Biochemist: The target is a SPOR domain-containing protein: MSTLCFSVGRYVVSPLTRRLDDGAYSASVSIRSGRGQASSDRVLRLIGRFTTADSALSHAAAQGRAWVHGACGA

The starting antibody Fv, numbered sequentially along each chain, is: VH: QVQLQESGPGLVKPSQTLSLTCSFSGFSLSTSGVGVGWIRQPSGKGLEWLAHIYWEDDKYYNPSLKSRLTISKDTSKNQVSLKITSVTAADTAVYFCAHANALTLAFEYWGQGTLVTVSS VL: DIQMTQSTSSLSASVGDRVTITCRASQSIYDFLNWYQQKPGKAVKLLIYYADKLESGVPSRFSGSGSGTDYTLTISSLQQEDFATYFCQQGLNDTSTFGQGTKLEIK

Here is the predicted structure of the unmutated complex.
């Protein structure tokens, strides 16, 4: 039941999904930076409905990576 | 058109430092999302990722080899270098460099490889 | 530390066969799974990225599928030029890991 996360440089990206009332899945992603008490969090609530939990999580992971690289390159 | 070419010493004695250079064209390490990685293959064996470097100078190393590896870039010369310290016979392999994509995490274009033999 | 396992080290097939090659990750890799082709004397070639996206210039008989920890490369009708070694690779957690390879041989 642990949420899997992964590193992108100094960021930690945590994909999230929730089963909706109609049986579809939503996607969101938590992006953390910093260390210990100095950490900061951002949660992106993503558009779309997914037929499986895995597809929602994969989408969330891809959007989290894109955000990190866009924030660094923007 | 993207091209990469590895150059190295061919033969290295045990305990010495192996130095490799990747020279490339058709892309620049100043471009966002672009990187270069090093992968090796011992004869008759699989591919082993060693390290990669991205356009912002972020560097990543294979954890099992990290203490022996140094990757660096020279963006103006379109070159990436890898050093491997304290080599042994286990470091005998074909060494490839490859264009890396930071979004897909794929190695999209590869050099032809250069053989390095570690022998007494 | 994410390990990639290709349980079949070699397999034999004939031209025209449908071939599947499998790859398993030790944890979920969120479709960050790429497939490569290696022939003797030739540069390694990217075939599939992000689990199921076909790289430009790669024939449509190649396809990728899977999710989570289990991924598959399929060649729908094997051609003479497809005899090679195939590797899967993941790049999560700022590292990269290849499977050990599956050699596809002519029957």
């Amino acid at each position: 039941m642990s949420t899997l996360c992964f590193s992108v440089g100094r960021y930690v990206v945590s994909p999230l999904t929730r089963r909706l009332d109609d049986g579809a899945y939503s996607a969101s992603v938590s992006i953390r930076s910093g260390r210990g008490q100095a950490s900061s969090d951002r949660v992106l609530r993503l558009i779309g409905r997914f037929t499986t939990a895995d597809s929602a999580l994969s989408h969330a992971a891809a959007q989290g990576r894109a955000w990190v690289h866009g924030a660094c390159g923007a | 058109q993207v091209q990469l070419q590895e150059s190295g010493p061919g033969l290295v004695k045990p305990s010495q430092t192996l130095s490799l250079t990747c020279s490339f064209s058709g892309f620049s390490l100043s471009t966002s999302g672009v990187g270069v990685g090093w992968i090796r293959q011992p004869s008759g064996k699989g591919l082993e990722w060693l390290a990669h470097i991205y356009w912002e100078d972020d560097k990543y190393y294979n954890p099992s080899l990290k203490s022996r590896l140094t990757i660096s870039k020279d963006t103006s010369k379109n070159q990436v270098s890898l050093k491997i310290t304290s080599v042994t016979a286990a470091d005998t392999a074909v060494y490839f460099c490859a264009h890396a994509n930071a979004l897909t995490l794929a190695f999209e274009y590869w050099g032809q490889g250069t053989l390095v033999t570690v022998s007494s | 530390d994410i390990q990639m396992t290709q349980s079949t080290s070699s397999l034999s097939a004939s031209v025209g066969d449908r071939v599947t090659i499998t790859c398993r990750a030790s944890q979920s890799i969120y479709d960050f799974l790429n497939w490569y082709q290696q022939k003797p004397g030739k540069a390694v070639k990217l075939l599939i990225y992000y689990a199921d996206k076909l790289e430009s210039g790669v024939p449509s008989r190649f396809s990728g599928s899977g999710s989570g920890t289990d991924y598959t490369l399929t060649i729908s009708s094997l051609q003479q030029e497809d005899f090679a070694t195939y590797f899967c690779q993941q790049g999560l957690n700022d590292t990269s890991t290849f499977g050990q390879g599956t050699k596809l041989e002519i029957k």

Structural biologist: All structures and binding effects here are computational predictions rather than measurements.

Biochemist: What does heavy-chain Y54D + W55Y do?

Structural biologist: The pair is predicted to be helpful and is carried forward. In CDR-H2, Trp55 rests against target His69; tyrosine keeps that contact and adds a hydrogen bond. Heavy-chain Ser32 also bonds to that histidine's backbone. Position 54 has no lasting contact either way, though neither mutation can take sole credit.

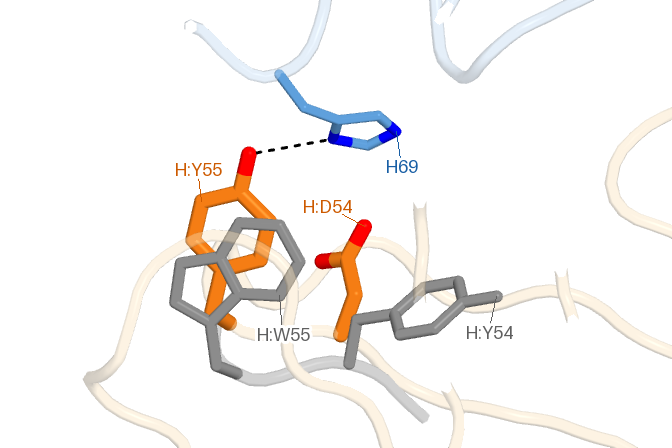
Heavy-chain Y54D + W55Y near target His69, with old side chains gray, new ones orange and target residues blue. Dashes in these pictures mark polar contacts in a single prediction; some don't hold up in repeat predictions, and the text doesn't count them.

Biochemist: And heavy-chain L103V + light-chain Y30L?

Structural biologist: That variant is predicted to be harmful and is dropped. In CDR-H3, the shorter valine gains target Arg65 but loses His69 and Ala71. In CDR-L1, Tyr30 hydrogen-bonds to the target's Leu4 backbone and nestles among its Phe6, Pro15, Leu57, Ser58 and Ala61; leucine manages only a backbone bond to Ser58. Either loss could matter.

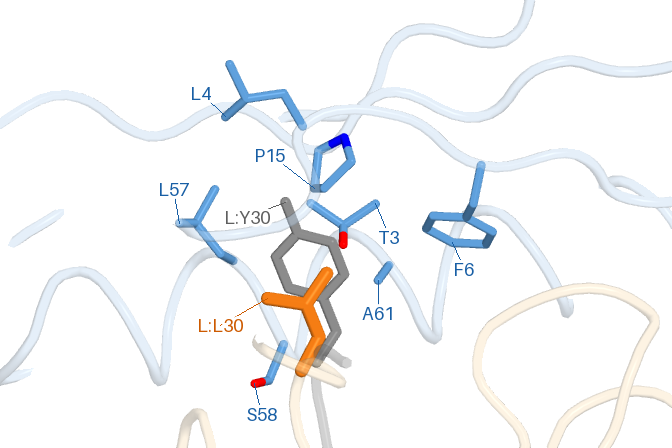
Light-chain Y30L with target Leu4, Phe6, Pro15 and Ser58.

Biochemist: What about light-chain F32L + N93L?

Structural biologist: It is predicted to be very harmful. Phe32 in CDR-L1 covers the target's helical Ala61, Ala62 and Arg65, while Asn93 in CDR-L3 only grazes the surface. The variant cannot be placed reliably, so blaming the lost ring is an inference.

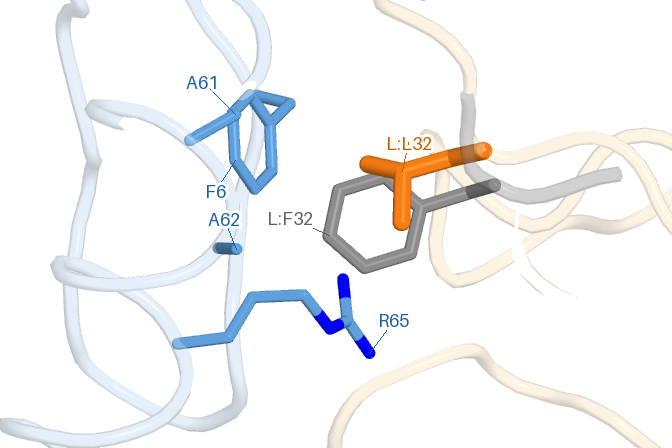
Light-chain F32L with target Phe6, Ala61, Ala62 and Arg65.

Biochemist: How does heavy-chain Y55H + light-chain N93D fare?

Structural biologist: Together they are predicted to be harmful. Heavy-chain His55 loses the tyrosine's hold on target His69, perhaps through shorter reach, while light-chain Asp93 stays as marginal as asparagine. Light-chain Asp31 and Tyr50 also let go of target Ser58 and Ala62, respectively.

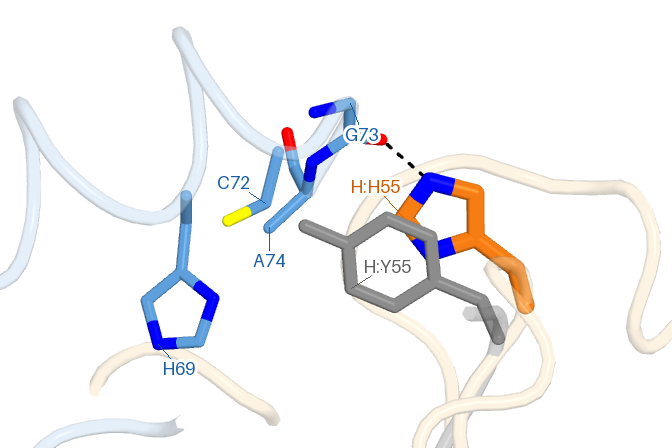
Heavy-chain Y55H near target His69 and Cys72.

Biochemist: And light-chain D94E?

Structural biologist: This mutation is predicted to be helpful and joins the best design so far. The contacts don't explain why. In CDR-L3, aspartate touches target Ser7 and bonds to the Gly9 backbone, whereas the longer glutamate merely brushes that stretch. Heavy-chain Ser32 and Ala102 lose hydrogen bonds too.

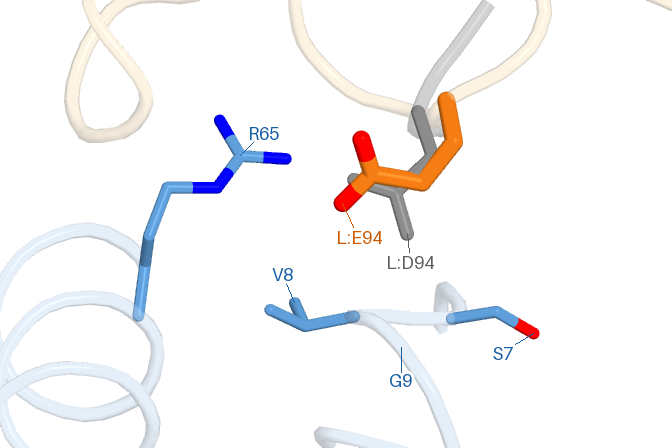
Light-chain D94E beside target Ser7, Val8 and Gly9.

Biochemist: What happens with light-chain L92D?

Structural biologist: It is predicted to be strongly harmful. Leu92 in CDR-L3 lies against target Phe6, and its backbone bonds to target Arg65. With aspartate, no dependable binding arrangement emerges. A charged group probably suits that aromatic surface poorly.

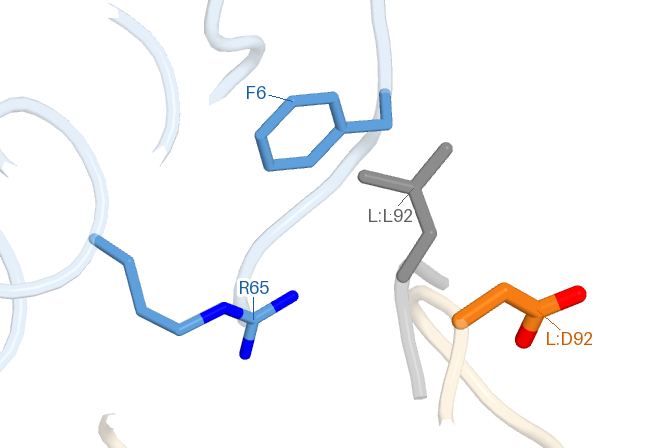
Light-chain L92D with target Phe6 and Arg65.

Biochemist: And heavy-chain A102L?

Structural biologist: That is predicted to be harmless but no improvement, so alanine stays. Both residues touch target His69 from CDR-H3. Leucine adds a backbone bond to target Arg65, but heavy-chain Leu103 and Leu105 lose contact with that arginine, so gains and losses may cancel.

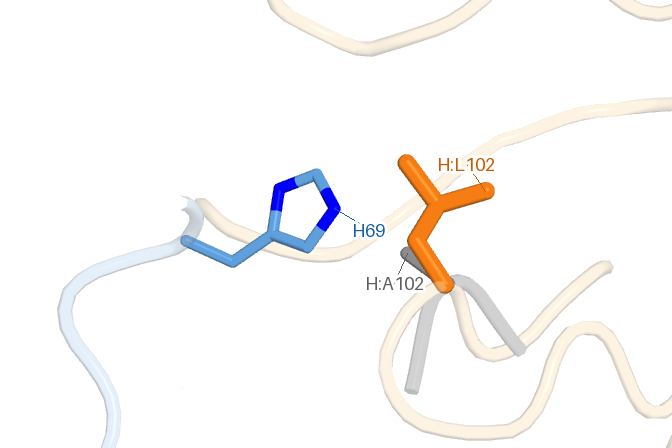
Heavy-chain A102L beside target His69.

Biochemist: What of heavy-chain Y60R + light-chain Y30D?

Structural biologist: The combination is predicted to be very harmful. Heavy-chain Tyr60 in CDR-H2 touches target Gly9, and light-chain Tyr30 occupies the largely nonpolar patch around target Phe6. Both rings give way to charges, and the complex becomes too uncertain to read new contacts.

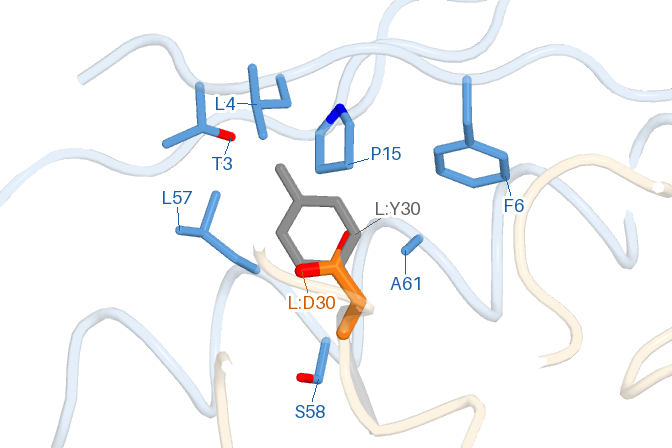
Light-chain Y30D, overlaid on the earlier design's pose, with target Phe6, Pro15 and Leu57.

Biochemist: How about heavy-chain L103W?

Structural biologist: Tryptophan there is predicted to be very harmful. Like leucine, it touches target Ala66 and His69, but it trades packing against Arg65 for a backbone hydrogen bond. The bulky ring may fit this helix poorly, although such modest contact changes hardly explain so large an effect.

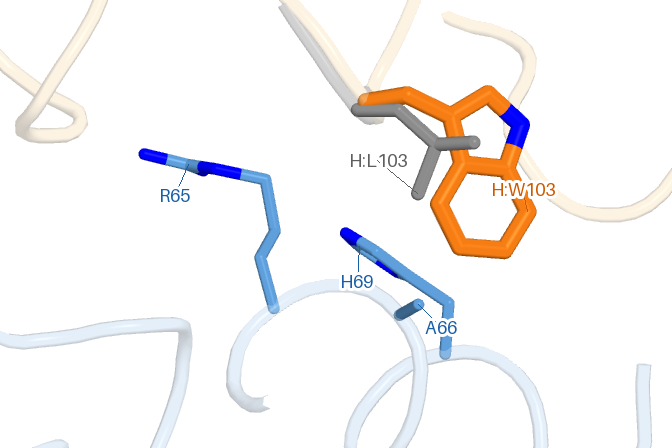
Heavy-chain L103W with target Arg65, Ala66 and His69.

Biochemist: And heavy-chain L103Y + light-chain D31Y?

Structural biologist: This pair is also predicted to be strongly harmful. Heavy-chain Tyr103 keeps target Ala66 and His69 but loses Arg65. Light-chain Tyr31 touches target Ser58 as aspartate does, while neighboring Tyr30 loses target Phe6. Either new ring could be disturbing the fit.

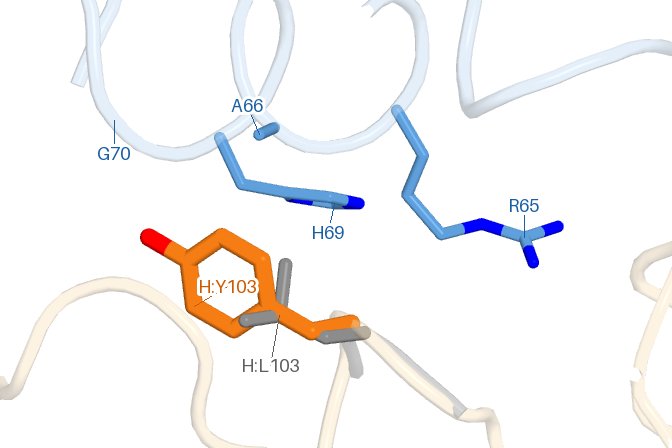
Heavy-chain L103Y with target Arg65, Ala66 and His69.

Biochemist: What does heavy-chain A102M do?

Structural biologist: It is predicted to be harmless, with no real gain, and is not kept. Methionine meets target His69 just as alanine does. Together with the leucine result, this suggests room for a larger side chain but little reward.

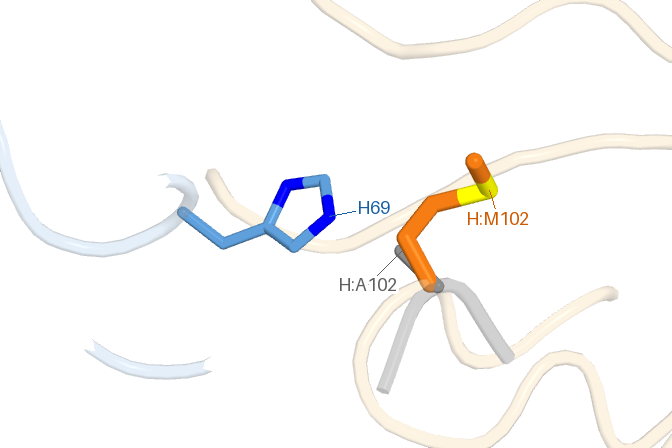
Heavy-chain A102M beside target His69.

Biochemist: And light-chain Y30K?

Structural biologist: Lysine is predicted to be very harmful, and here the position is changed alone. Tyrosine spreads across the target's Phe6 patch and hydrogen-bonds to its Thr3, Leu4 and Ser58. A flexible, charged chain presumably cannot replace the ring and hydroxyl, and the variant finds no convincing placement.

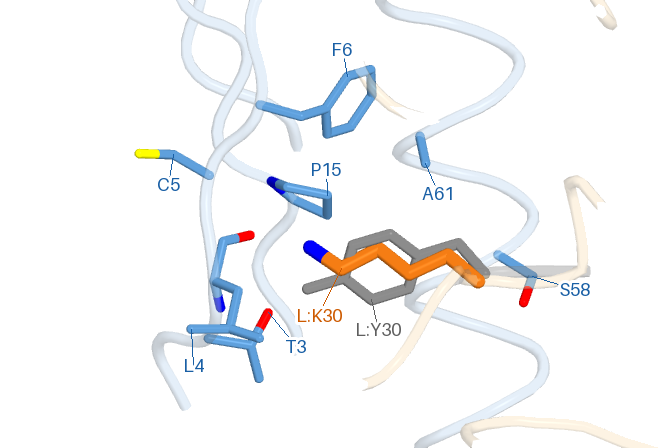
Light-chain Y30K, overlaid on the earlier design's pose, with target Thr3, Leu4, Phe6 and Ser58.

Biochemist: What about light-chain Y30M + F32L?

Structural biologist: That variant is predicted to be severely harmful. It removes the rings facing target Phe6 and Ala62, and its binding geometry is unresolved. Both replacements are nonpolar, suggesting that hydrophobicity alone is insufficient, though their effects can't be separated.

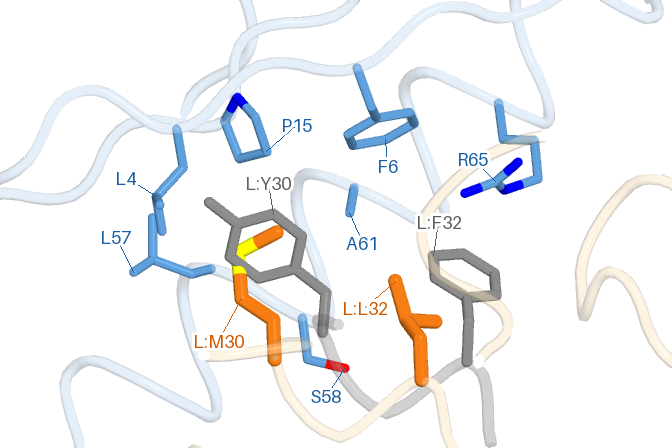
Light-chain Y30M + F32L with target Phe6, Pro15, Ala61 and Arg65.

Biochemist: How does heavy-chain G33P fare?

Structural biologist: Proline is predicted to be helpful and is carried forward. Glycine in CDR-H1 has no persistent target contact, whereas proline's ring leans on target His69 and may also stiffen the loop. Meanwhile, heavy-chain Leu103 gains target Ala71 and loses Ala66.

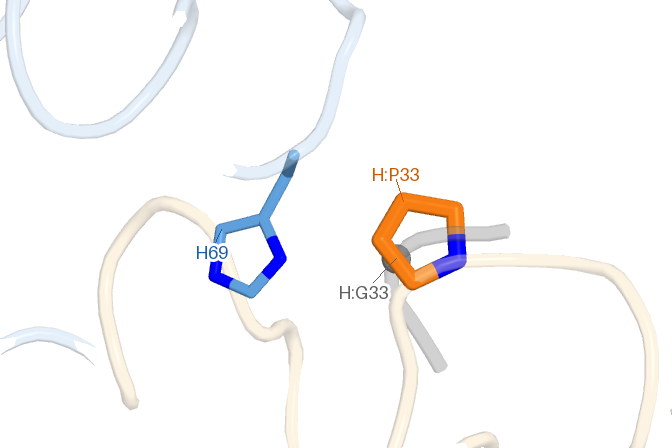
Heavy-chain G33P beside target His69.

Biochemist: And heavy-chain E108D?

Structural biologist: The swap is predicted to be harmless, leaving the best design so far unchanged. Neither residue engages the target consistently from this CDR-H3 position, and the charge is preserved, which probably explains the lack of effect.

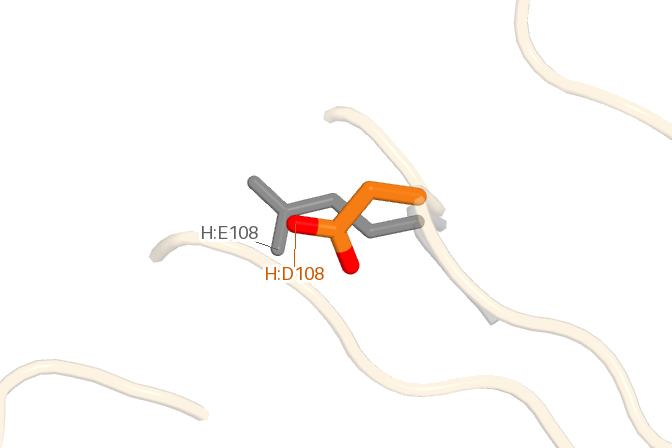
Heavy-chain E108D, with no target residue close enough to draw.

Biochemist: What about light-chain D52S + N93S?

Structural biologist: These mutations are predicted to be helpful, and both are kept. Position 52 in CDR-L2 has no stable contact before or after, and Ser93 gives up asparagine's faint touch on target Ser7 and Arg65. Light-chain Glu94 now meets target Val8 and bonds to the Gly9 backbone, while light-chain Asp31 loses its bond to target Ser58. The benefit may be indirect and could come from either serine.

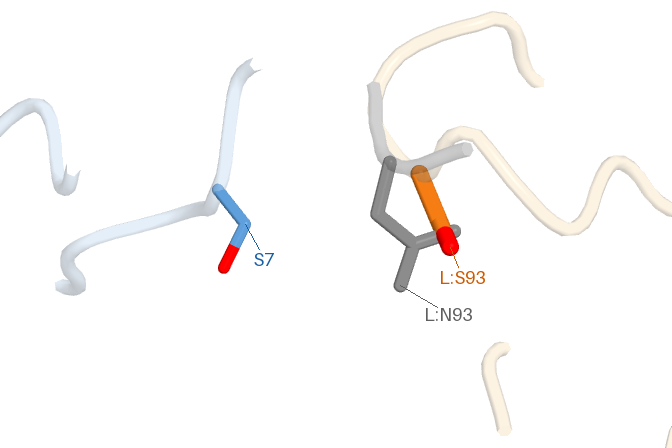
Light-chain N93S near target Ser7.

Biochemist: Which design is best overall?

Structural biologist: The one carrying heavy-chain G33P + Y54D + W55Y and light-chain D52S + N93S + D94E. It is predicted to be far better than the start, with a confidently modelled interface: VH: QVQLQESGPGLVKPSQTLSLTCSFSGFSLSTSPVGVGWIRQPSGKGLEWLAHIDYEDDKYYNPSLKSRLTISKDTSKNQVSLKITSVTAADTAVYFCAHANALTLAFEYWGQGTLVTVSS VL: DIQMTQSTSSLSASVGDRVTITCRASQSIYDFLNWYQQKPGKAVKLLIYYASKLESGVPSRFSGSGSGTDYTLTISSLQQEDFATYFCQQGLSETSTFGQGTKLEIK

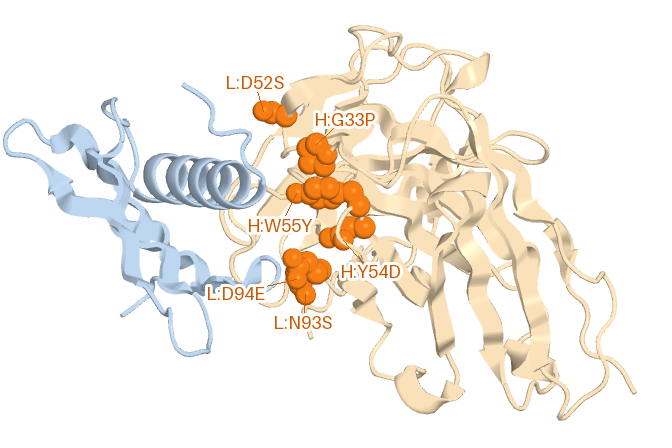
The final complex, with the target pale blue, the binder pale orange and side chains that differ from the start as orange spheres.

Biochemist: So what does this target want from a binder?

Structural biologist: The predictions favor light-chain Tyr30, combining a ring and hydrogen bonding at the target's Leu4 and Phe6 patch, with nonpolar light-chain Leu92 alongside. Along the target helix around Arg65, they favor leucine at heavy-chain 103, accompanied by heavy-chain Leu105, and probably an aromatic at light-chain 32, although that position changes only in pairs. Target His69 appears well served by heavy-chain Pro33 and Tyr55, and target Val8 and Gly9 by light-chain Glu94.

Heavy-chain 102 tolerates larger nonpolar residues without benefit. The predictions argue against charge at light-chain 30, aspartate at light-chain 92, aliphatic replacements for the CDR-L1 rings, and bulky aromatics at heavy-chain 103.